The target is the cytotoxic translational repressor of a toxin-antitoxin stability system from the DPANN group.

Target sequence: MPYEVVWTRRAQRSLSSLDKVAVSRIIRKVEEIRDSPHLFLDRLVSVKIWKLRVGDYRVFIDLDEAGKKLYVIDLGRRKKVYK

Starting antibody Fv, numbered sequentially along each chain: VH: QVHLQQSGAELMKPGASVKISCKATGYTFTDDFMEWVKQRPGHGLEWLGEIDPEDGKTHYNEKFKGKATFTTDTSSNTAYMQLSSLTSEDSAVYYCSRIGDRGDDVYWGQGTSVTVSS VL: DIVMTQATPSIPVTPGESVSISCRSNKSLRLYDPFNNFYWFLQRPGQSPRLLIFRISNRASGVPDRFSGSGSGTAFTLRISRVEAADVGIYFCLQGMVLPSTFGAGTKLELK

Here is the predicted structure of the unmutated complex.
Amino acid sequence: MPYEVVWTRRAQRSLSSLDKVAVSRIIRKVEEIRDSPHLFLDRLVSVKIWKLRVGDYRVFIDLDEAGKKLYVIDLGRRKKVYK
Amino acid sequence: QVHLQQSGAELMKPGASVKISCKATGYTFTDDFMEWVKQRPGHGLEWLGEIDPEDGKTHYNEKFKGKATFTTDTSSNTAYMQLSSLTSEDSAVYYCSRIGDRGDDVYWGQGTSVTVSS
Amino acid sequence: DIVMTQATPSIPVTPGESVSISCRSNKSLRLYDPFNNFYWFLQRPGQSPRLLIFRISNRASGVPDRFSGSGSGTAFTLRISRVEAADVGIYFCLQGMVLPSTFGAGTKLELK
């Protein structure tokens, strides 16, 4: 079963600051990975959070494997460090 | 259990300011946005805006910007809304509402009645 | 701002009937985001609102399965099967997809 994608309110607010093209690219990429997310995600060393690369952006994901939910918890340009 | 306890009813004079509190228990206060909602007969429910207790960032409904000011005190797990320059149009029941960051839980305070006498 | 319209202000019902409550936006919400921050609440007299449905179609904890939500784009529906006396009150939709968040004006469900 594909993962259900859930955008947190913080992630939604982070998207609202971006132009339409960037928003569209990020949303589309997140939708593309939901069948096999582990193929596309890098685990962050210091926390139990995953990172998806989309051009100059990094998308931070909490992956609930048991519940089959992919929570997009935040995003930012590649310099952004989660936390 | 998530619980939002609001301060009691206020009877105010025009031109005054009032500060309503909303004390949160049963969850990690900084995890979730707090929203404020106004309810008047004939006007339904109006979203006043939100505050993220983690960093204090706010988003106001432009209609109420300058009227309502949101703050939080994370040491007491309490959100506040101040209404300034009160008029009779500010007479309403005001709610705080906790919206889970993941969109799966919404809890409301019991409401605070503000009456502005002319 | 997104305007949410609940065209029917009141629906009289007999217990055991099924009812649908509509909420329509003045712009398609699907086109602006993949977010589904759309809620249904019930407010009984003298009470604060109670969450029924979140993310368009998910029942909140403790809400019986005779409540269901659906919709997309501009049209959203709350369906209540086998209405009970305890279901009377005012039902509001809320969209949180586009700021400012906006409520419908409410639909009152009342016993005949």
């Amino acid at each position: 079963m594909p993962y259900e994608v859930v955008w947190t309110r913080r992630a939604q607010r982070s998207l609202s600051s971006l132009d339409k093209v960037a928003v569209s690219r990020i949303i589309r990429k997140v939708e593309e990975i939901r069948d096999s997310p582990h193929l596309f995600l890098d685990r962050l060393v210091s926390v139990k959070i995953w990172k998806l690369r989309v051009g100059d952006y990094r998308v931070f994901i909490d992956l609930d494997e048991a519940g089959k939910k992919l929570y997009v918890i935040d995003l930012g340009r590649r310099k952004k460090v989660y936390k | 259990q998530v619980h939002l306890q609001q301060s009691g009813a206020e009877l105010m004079k025009p031109g005054a300011s009032v500060k309503i509190s909303c004390k949160a228990t049963g969850y990690t206060f900084t995890d979730d946005f707090m929203e404020w909602v106004k309810q008047r007969p004939g006007h339904g429910l109006e979203w006043l805006g939100e505050i993220d207790p983690e960093d204090g960032k706010t988003h106001y409904n432009e209609k109420f910007k300058g009227k309502a000011t949101f703050t939080t005190d994370t040491s007491s797990n309490t959100a506040y809304m101040q209404l300034s320059s009160l008029t009779s149009e500010d007479s309403a029941v005001y709610y705080c509402s906790r919206i889970g960051d993941r969109g799966d839980d919404v809890y409301w305070g019991q409401g605070t009645s503000v009456t502005v006498s002319s | 701002d997104i305007v949410m319209t609940q065209a029917t202000p009141s629906i009289p019902v007999t217990p055991g009937e099924s009812v649908s409550i509509s909420c329509r936006s003045n712009k398609s919400l699907r086109l602006y985001d993949p977010f589904n921050n759309f809620y249904w609440f019930l407010q009984r007299p003298g009470q604060s609102p109670r969450l029924l449905i979140f993310r368009i179609s998910n029942r909140a904890s403790g809400v019986p399965d005779r409540f269901s939500g659906s919709g997309s784009g501009t049209a959203f529906t709350l369906r209540i099967s086998r209405v009970e006396a305890a279901d009377v009150g005012i039902y509001f939709c809320l969209q949180g997809m586009v700021l400012p968040s906006t409520f419908g004006a409410g639909t009152k469900l009342e016993l005949k």

All structures and binding outcomes here are computed predictions, untested by experiment.

Does VH Gly100→Ser affect how the antibody binds the target?

It seems to: predicted binding improves, and this design becomes the incumbent, the best so far. Both residues only graze target Arg9 from CDR-H3, while VH Phe33 loses contact with target Arg9 and VL Pro34 with target Ile27. The contacts do not explain the gain, though serine may steady the loop by being less flexible than glycine.

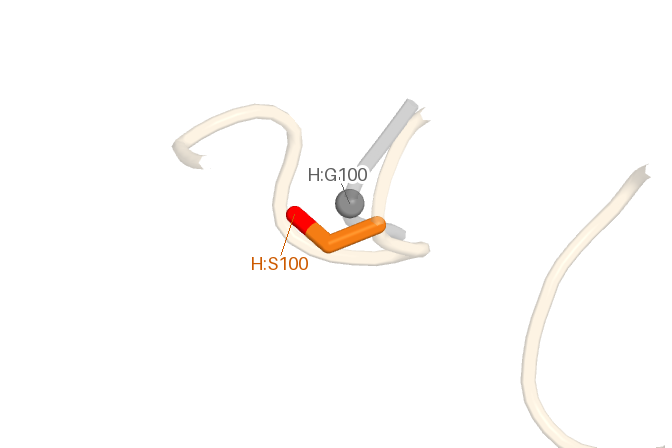
VH Gly100→Ser, with no target residue near enough to draw; close-ups show old side chains in gray, new ones in orange and target residues in blue. In every panel, a dashed line is a polar contact in that particular model; the description keeps to bonds found in a majority of the models.

Is binding diminished in the variant with VH Asp31→Glu, Phe33→Gln and Ile99→Glu?

Yes, it is predicted to be, so the incumbent stays. VH Glu31 lacks the aspartate's backbone hydrogen bond to target Arg10. VH Gln33 touches target Arg9, whereas the phenylalanine lay against target Arg10 and Arg13. New salt bridges, from VH Glu99 to target Arg9 and VH Glu54 to target Arg10, apparently fail to compensate. An aromatic face suits arginine side chains, so its loss may matter.

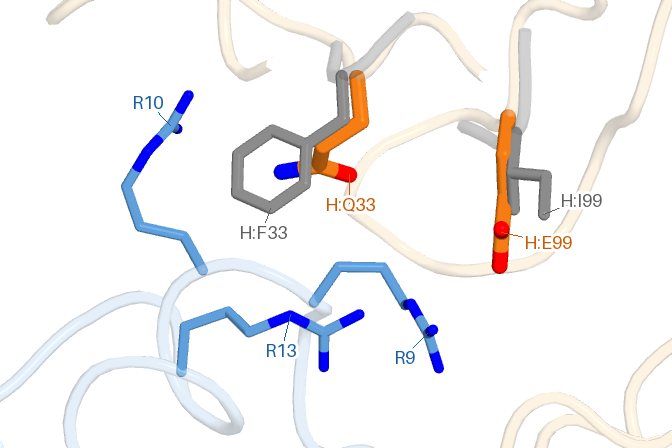
VH Phe33→Gln and Ile99→Glu beside target Arg9, Arg10 and Arg13.

Put plainly, do VH Asp101→Asn and VL Phe35→Leu together help or harm binding?

They help in the prediction, and both are carried forward. VH Asn101 keeps the hydrogen bonds to the backbone of target Arg9 and Arg10, despite giving up the Arg10 salt bridge and packing against target Thr8 and Arg10. VL Leu35 covers target Trp7, Gln12 and Leu15, as phenylalanine did. Elsewhere, VH Glu54 pairs with target Arg10, and VL Leu31 gains contact with target Lys20 and Val23. This round cannot divide the credit.

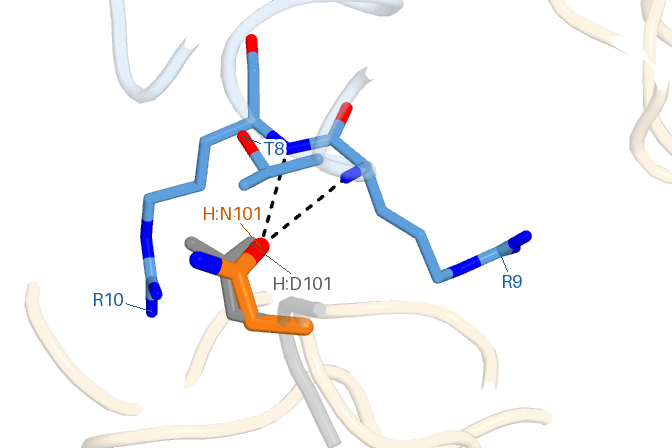
VH Asp101→Asn beside target Thr8, Arg9 and Arg10.

Is the variant with VL Leu31→Gln and Asn37→Ala an improvement or a regression against the incumbent?

A predicted regression, and it is dropped. VL Leu31 rested against target Lys20, Val23 and Ser24, and VL Asn37 hydrogen-bonded to target Gln12. Neither new CDR-L1 residue holds a lasting contact, and VL Tyr32 also leaves target Val23. Polar glutamine is plausibly a poor match for that partly nonpolar stretch of helix.

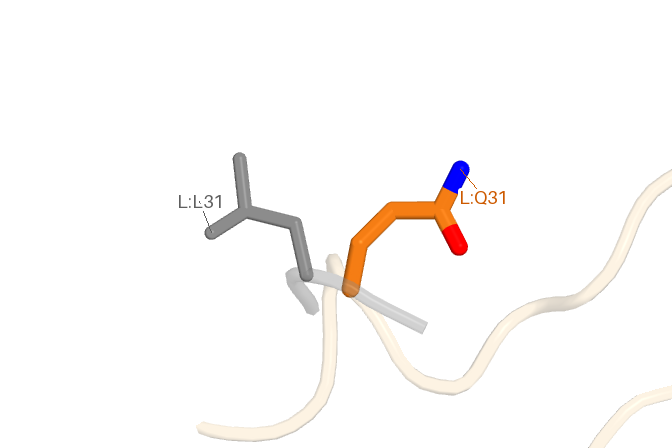
VL Leu31→Gln, with the old binder overlaid on the new pose and no target residue near enough to draw.

Do VL Leu31→Gln, Gly96→Asp and Ser101→Leu affect how the antibody binds?

They seem to: predicted binding weakens greatly, and the incumbent stands. In CDR-L3, VL Asp96 forms a salt bridge with target Arg9, which VL Leu101 brushes. But the pose moves, VL Gln31 and Tyr32 again come away from the target helix, and VH Thr30 loses its backbone hydrogen bond to target Arg10. The repeated loss suggests that VL Leu31 helps anchor the antibody.

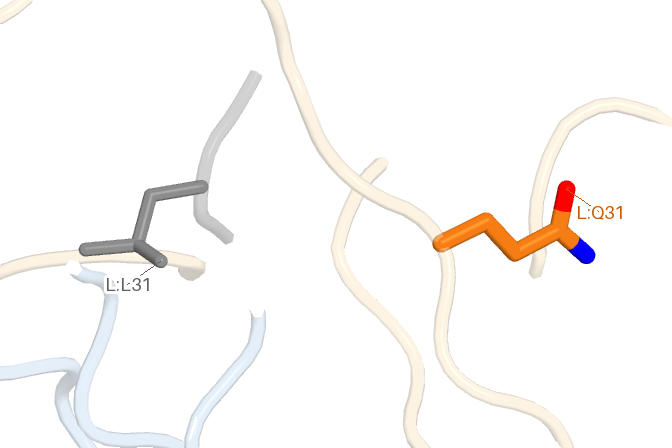
VL Leu31→Gln, with the old binder overlaid on the shifted pose and no target residue within drawing range.

Is binding diminished with VL Asn36→Lys, Asn37→Ala and Gly96→Asp?

No, it is predicted to be enhanced, and all three replacements enter the incumbent. VL position 36 makes no stable contact either way, and VL Ala37 gives up the hydrogen bond to target Gln12. Where glycine only skimmed target Gln12 and Arg13, VL Asp96 forms salt bridges with target Arg9 and Arg13. That charge pairing is the likeliest benefit, although it is not tested alone.

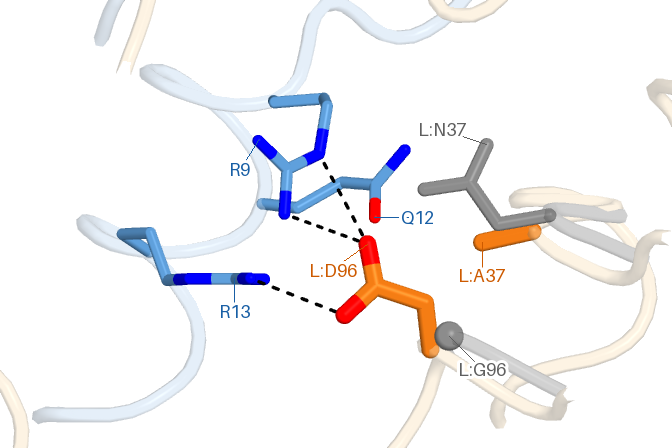
VL Gly96→Asp and Asn37→Ala beside target Arg9, Gln12 and Arg13.

Does VL Ser101→Phe help or harm binding?

It harms predicted binding and is discarded. The serine grazes target Arg13, and the much larger ring merely grazes target Arg9 and Arg13. VH Phe33 gains contact with target Arg9. No lost contact explains the decline, but the extra bulk may crowd the surroundings of these arginines.

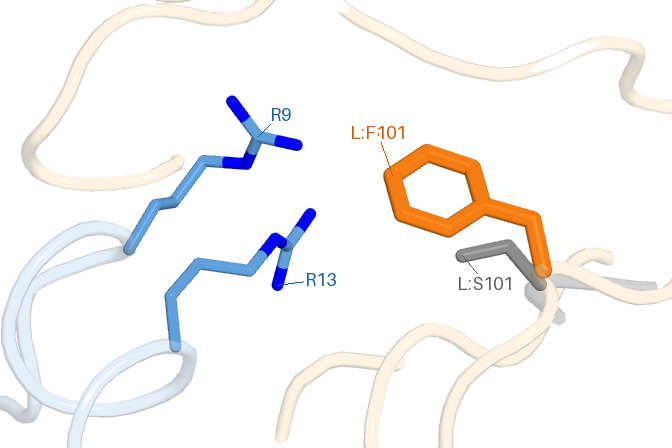
VL Ser101→Phe near target Arg9 and Arg13.

For binding, do VL Ala37→Pro and Tyr39→Ser amount to an improvement or a regression?

A large predicted regression, so neither is kept. VL Ala37 lightly touched target Gln12, as VL Tyr39 did target Arg9. Both contacts vanish, the pose changes, and VL Leu35 leaves target Gln12. Such faint contacts seem too little to account for this; proline may distort CDR-L1, or the tyrosine may support the binding site from beneath.

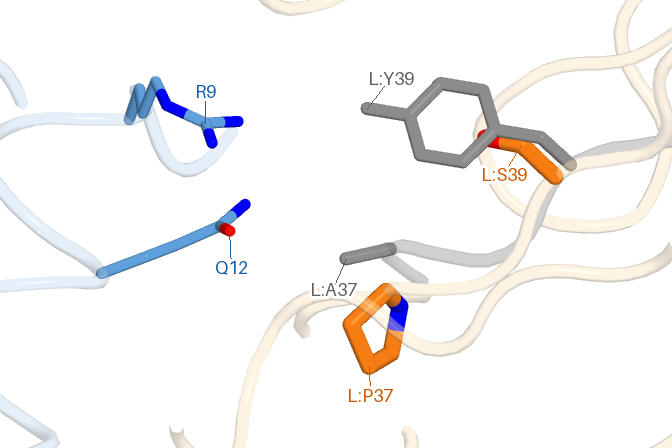
VL Ala37→Pro and Tyr39→Ser with target Arg9 and Gln12.

Does combining VH Asp32→Pro with VL Leu35→Pro and Tyr39→Val affect binding?

It seems to: modelled binding is much weaker, and the incumbent remains. VL Pro35 keeps target Trp7 and Gln12 but misses Leu15 and Ile27, which leucine reached. VL Val39 loses the tyrosine's faint contact with target Arg9. VH Pro32 only brushes the target, while its neighbors VH Asp31 and Phe33 let go of target Arg10. Despite new hydrogen bonds from CDR-H3, the prolines may bend their loops out of register.

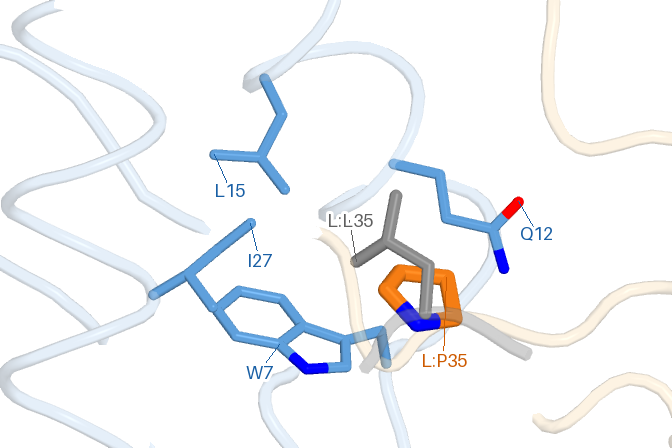
VL Leu35→Pro beside target Trp7, Gln12, Leu15 and Ile27.

Is binding diminished in the VL Leu35→Tyr variant?

Yes, the prediction is weaker, so leucine stays. Tyrosine still meets target Trp7, Gln12 and Leu15, but not Ile27. VL Asp96 and Met97 gain backbone hydrogen bonds to target Gln12, yet VL Leu31 and Tyr32 both lose target Val23. The hydroxyl may be awkward to accommodate in this largely nonpolar patch, displacing CDR-L1.

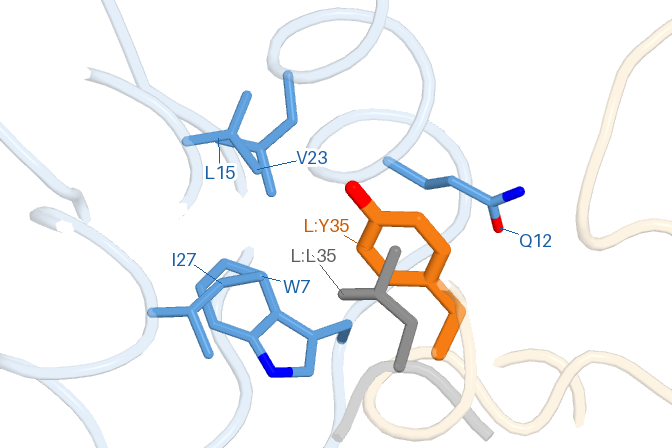
VL Leu35→Tyr among target Trp7, Gln12, Leu15, Val23 and Ile27.

Do VH Glu35→Asp and VL Leu99→Ala help or harm binding?

They harm it severely in the model and are rejected. Both shorten a side chain: VH Asp35 lacks the glutamate's salt bridge to target Arg9, and VL Ala99 lacks the leucine's contact with target Arg13. The antibody also repositions. Keeping the charge is probably of little use if the side chain cannot reach its partner.

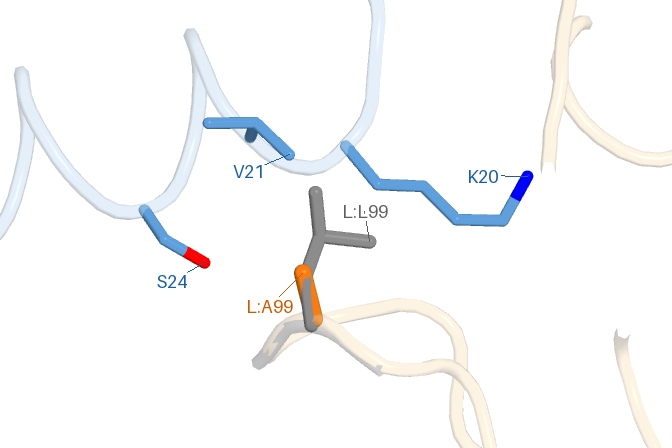
VL Leu99→Ala, with the old binder overlaid on the new pose and target Lys20, Val21 and Ser24 drawn.

Is VL Leu35→Phe an improvement or a regression against the incumbent?

Neither; predicted binding is on par, and the incumbent keeps leucine. Phenylalanine covers the same target Trp7, Gln12, Leu15 and Ile27, though VL Pro34 loses target Glu31. The patch appears to accept either hydrophobic side chain, which points to the hydroxyl as tyrosine's problem.

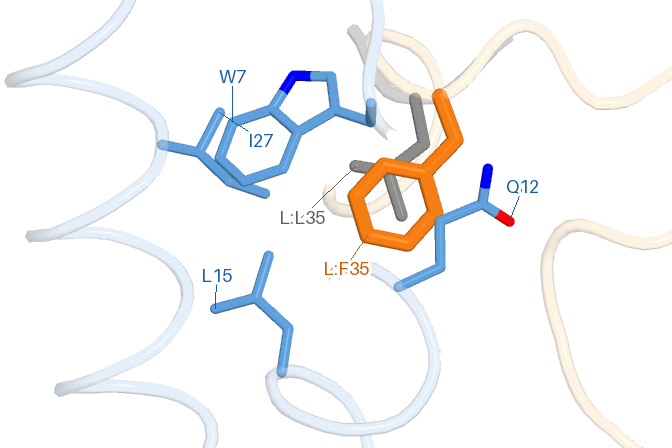
VL Leu35→Phe against target Trp7, Gln12, Leu15 and Ile27.

Does VH His59→Trp affect how the antibody binds?

It doesn't appear to, as computed binding is about the same, and histidine stays. Either ring lies against target Arg13 from CDR-H2, and VH Phe33 picks up target Arg9. A flat ring seems to suit this position, with no evident reward for a larger one.

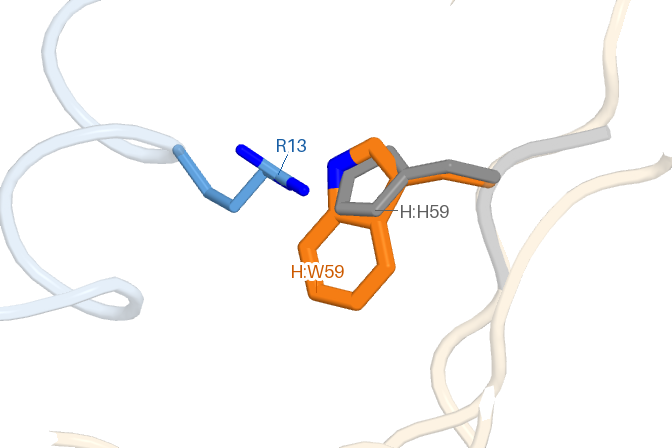
VH His59→Trp beside target Arg13.

Is binding diminished with VH Asn101→Pro, VH Arg102→Gly and VL Leu31→Met?

Yes, sharply in the prediction, and the incumbent holds. VH Pro101 touches target Arg9 and Gln12, but with neither a backbone NH nor a polar side chain, it loses the hydrogen bonds to the target backbone. VH Gly102 forfeits the salt bridge to target Asp62 and the contact with target Tyr71. VL Met31 preserves the leucine's contacts, so the CDR-H3 replacements are the likelier cause.

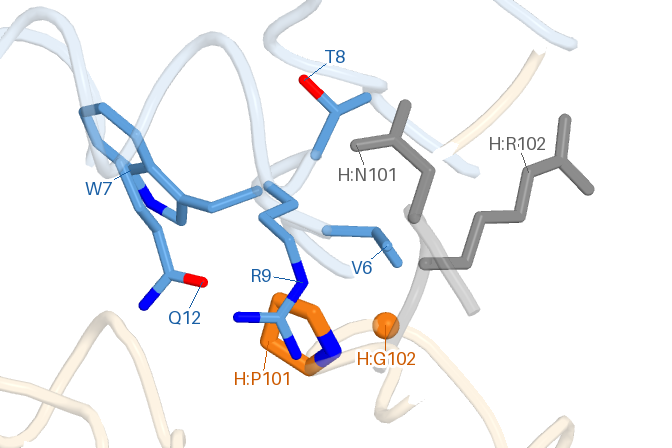
VH Asn101→Pro and Arg102→Gly near target Val6, Trp7, Thr8, Arg9 and Gln12, with the old binder overlaid on the new pose.

Do VH Asp31→Gln, VH Ile99→Glu and VL Leu35→Phe help or harm binding?

They harm predicted binding and are not adopted. VH Gln31 keeps the backbone hydrogen bond to target Arg10, VH Glu99 adds a salt bridge to target Arg9, and VL Phe35 misses target Ile27. Since the phenylalanine alone is neutral, suspicion falls on the VH replacements. Target Arg9 already pairs with VH Glu35, VH Glu50 and VL Asp96, so another acid may mostly repel its neighbors.

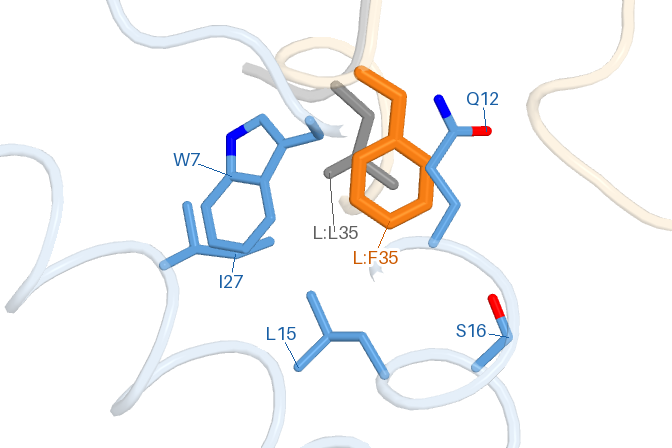
VL Leu35→Phe with target Trp7, Gln12, Leu15, Ser16 and Ile27.

Is the variant with VH His59→Tyr, VH Asn101→Arg and VL Leu35→Phe an improvement or a regression?

A regression in predicted binding, which leaves the incumbent in place. VH Tyr59 still lies against target Arg13, while VL Phe35 again misses target Ile27. VH Arg101 retains only the backbone-to-backbone bond with target Arg9, and VH Thr30 and Asp31 lose their bonds to target Arg10. A long, positive side chain probably fits badly beside these arginines.

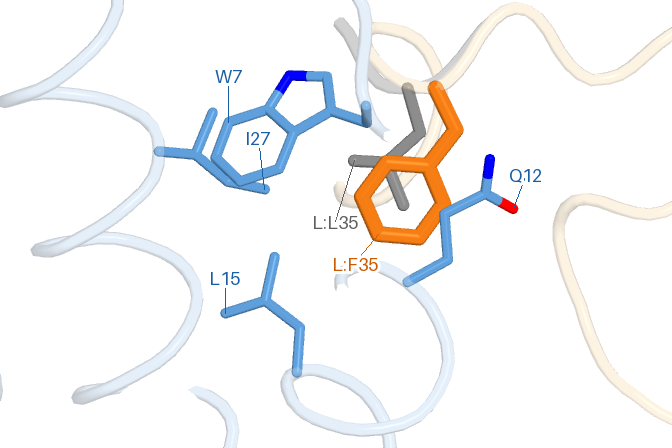
VL Leu35→Phe near target Trp7, Gln12, Leu15 and Ile27.

Do VH Asp52→Ser and Ile99→Leu affect how the antibody binds?

They seem to: predicted binding weakens greatly, and both are dropped. VH Ser52 offers target Arg10 a hydrogen bond in place of a salt bridge, and VH Thr30 loses its bond to that arginine. VH Leu99 contacts target Arg9 as isoleucine did. The missing charge is the more visible explanation, though altered branching at VH position 99 could contribute.

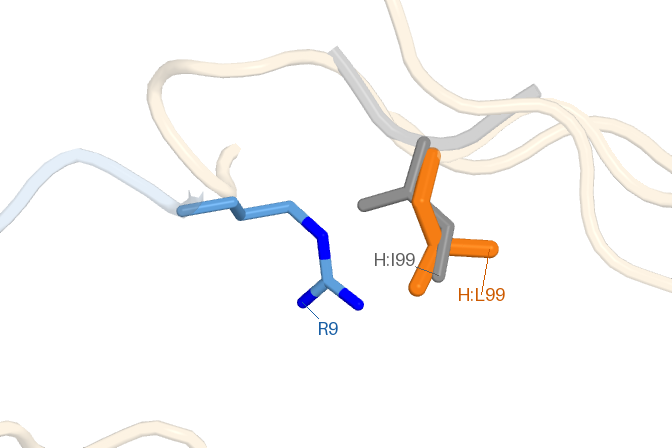
VH Ile99→Leu beside target Arg9.

Is binding diminished with VH Asp52→Leu, VH Arg102→Asn and VL Asp96→Gly?

Yes, the predicted loss is large, and the incumbent is unchanged. VH Leu52 touches target Arg10 without pairing with its charge. VH Asn102 loses target Asp62 and Tyr71, and VL Gly96 trades salt bridges to target Arg9 and Arg13 for a backbone hydrogen bond to Arg13. Each replacement removes charge pairing, so none can be singled out.

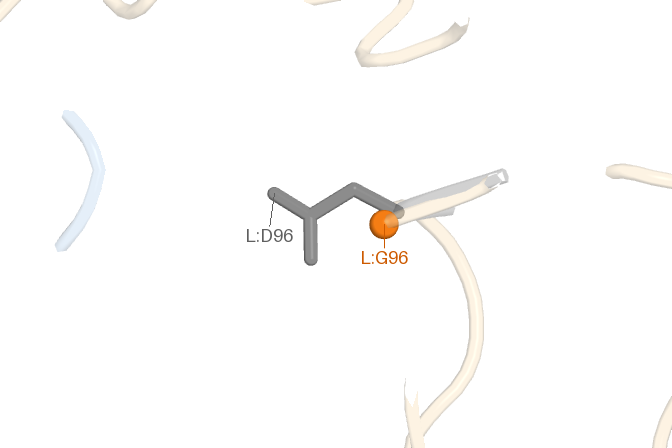
VL Asp96→Gly, with the old binder overlaid on the new pose and no target residue near enough to draw.

The best design overall comes from round six, with a confidently modelled interface and far better predicted binding than the start. It carries VH Gly100→Ser and Asp101→Asn, plus VL Phe35→Leu, Asn36→Lys, Asn37→Ala and Gly96→Asp.

Final sequence: VH: QVHLQQSGAELMKPGASVKISCKATGYTFTDDFMEWVKQRPGHGLEWLGEIDPEDGKTHYNEKFKGKATFTTDTSSNTAYMQLSSLTSEDSAVYYCSRISNRGDDVYWGQGTSVTVSS VL: DIVMTQATPSIPVTPGESVSISCRSNKSLRLYDPLKAFYWFLQRPGQSPRLLIFRISNRASGVPDRFSGSGSGTAFTLRISRVEAADVGIYFCLQDMVLPSTFGAGTKLELK

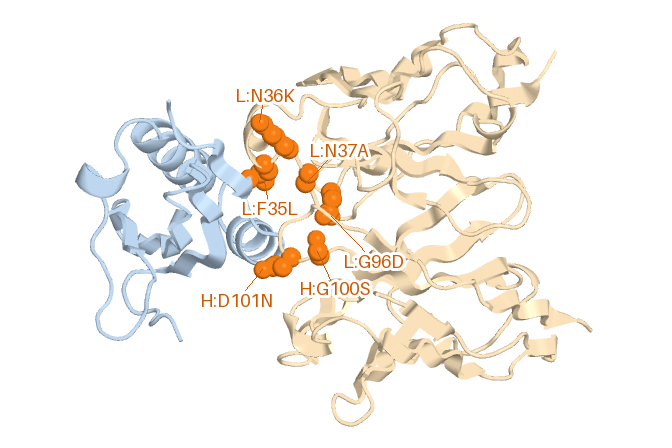
The final complex, with the target in pale blue, the binder in pale orange and the side chains that differ from the start as orange spheres.

What does this target want from a binder?

The predictions favor well-placed acids around target Arg9, Arg10 and Arg13, supplied by VH Glu35, Glu50 and Asp52 and VL Asp96. They favor rings or nonpolar side chains alongside those arginines, at VH Phe33, His59 and Ile99 and VL Leu99. A compact polar residue at VH 101 bonds to the target backbone, while VH Arg102 reaches target Asp62 and Tyr71. Target Trp7, Leu15 and Ile27 suit leucine or phenylalanine at VL 35, and the helix around target Val23 suits a nonpolar residue at VL 31.

The predictions disfavor tyrosine at VL 35 and phenylalanine at VL 101. With less certainty, because these replacements come in groups, they also disfavor new loop prolines, shortening or neutralizing VH Glu35, Asp52 or Arg102, shrinking VL Tyr39, glutamine at VL 31, arginine at VH 101 and an extra acid at VH 99.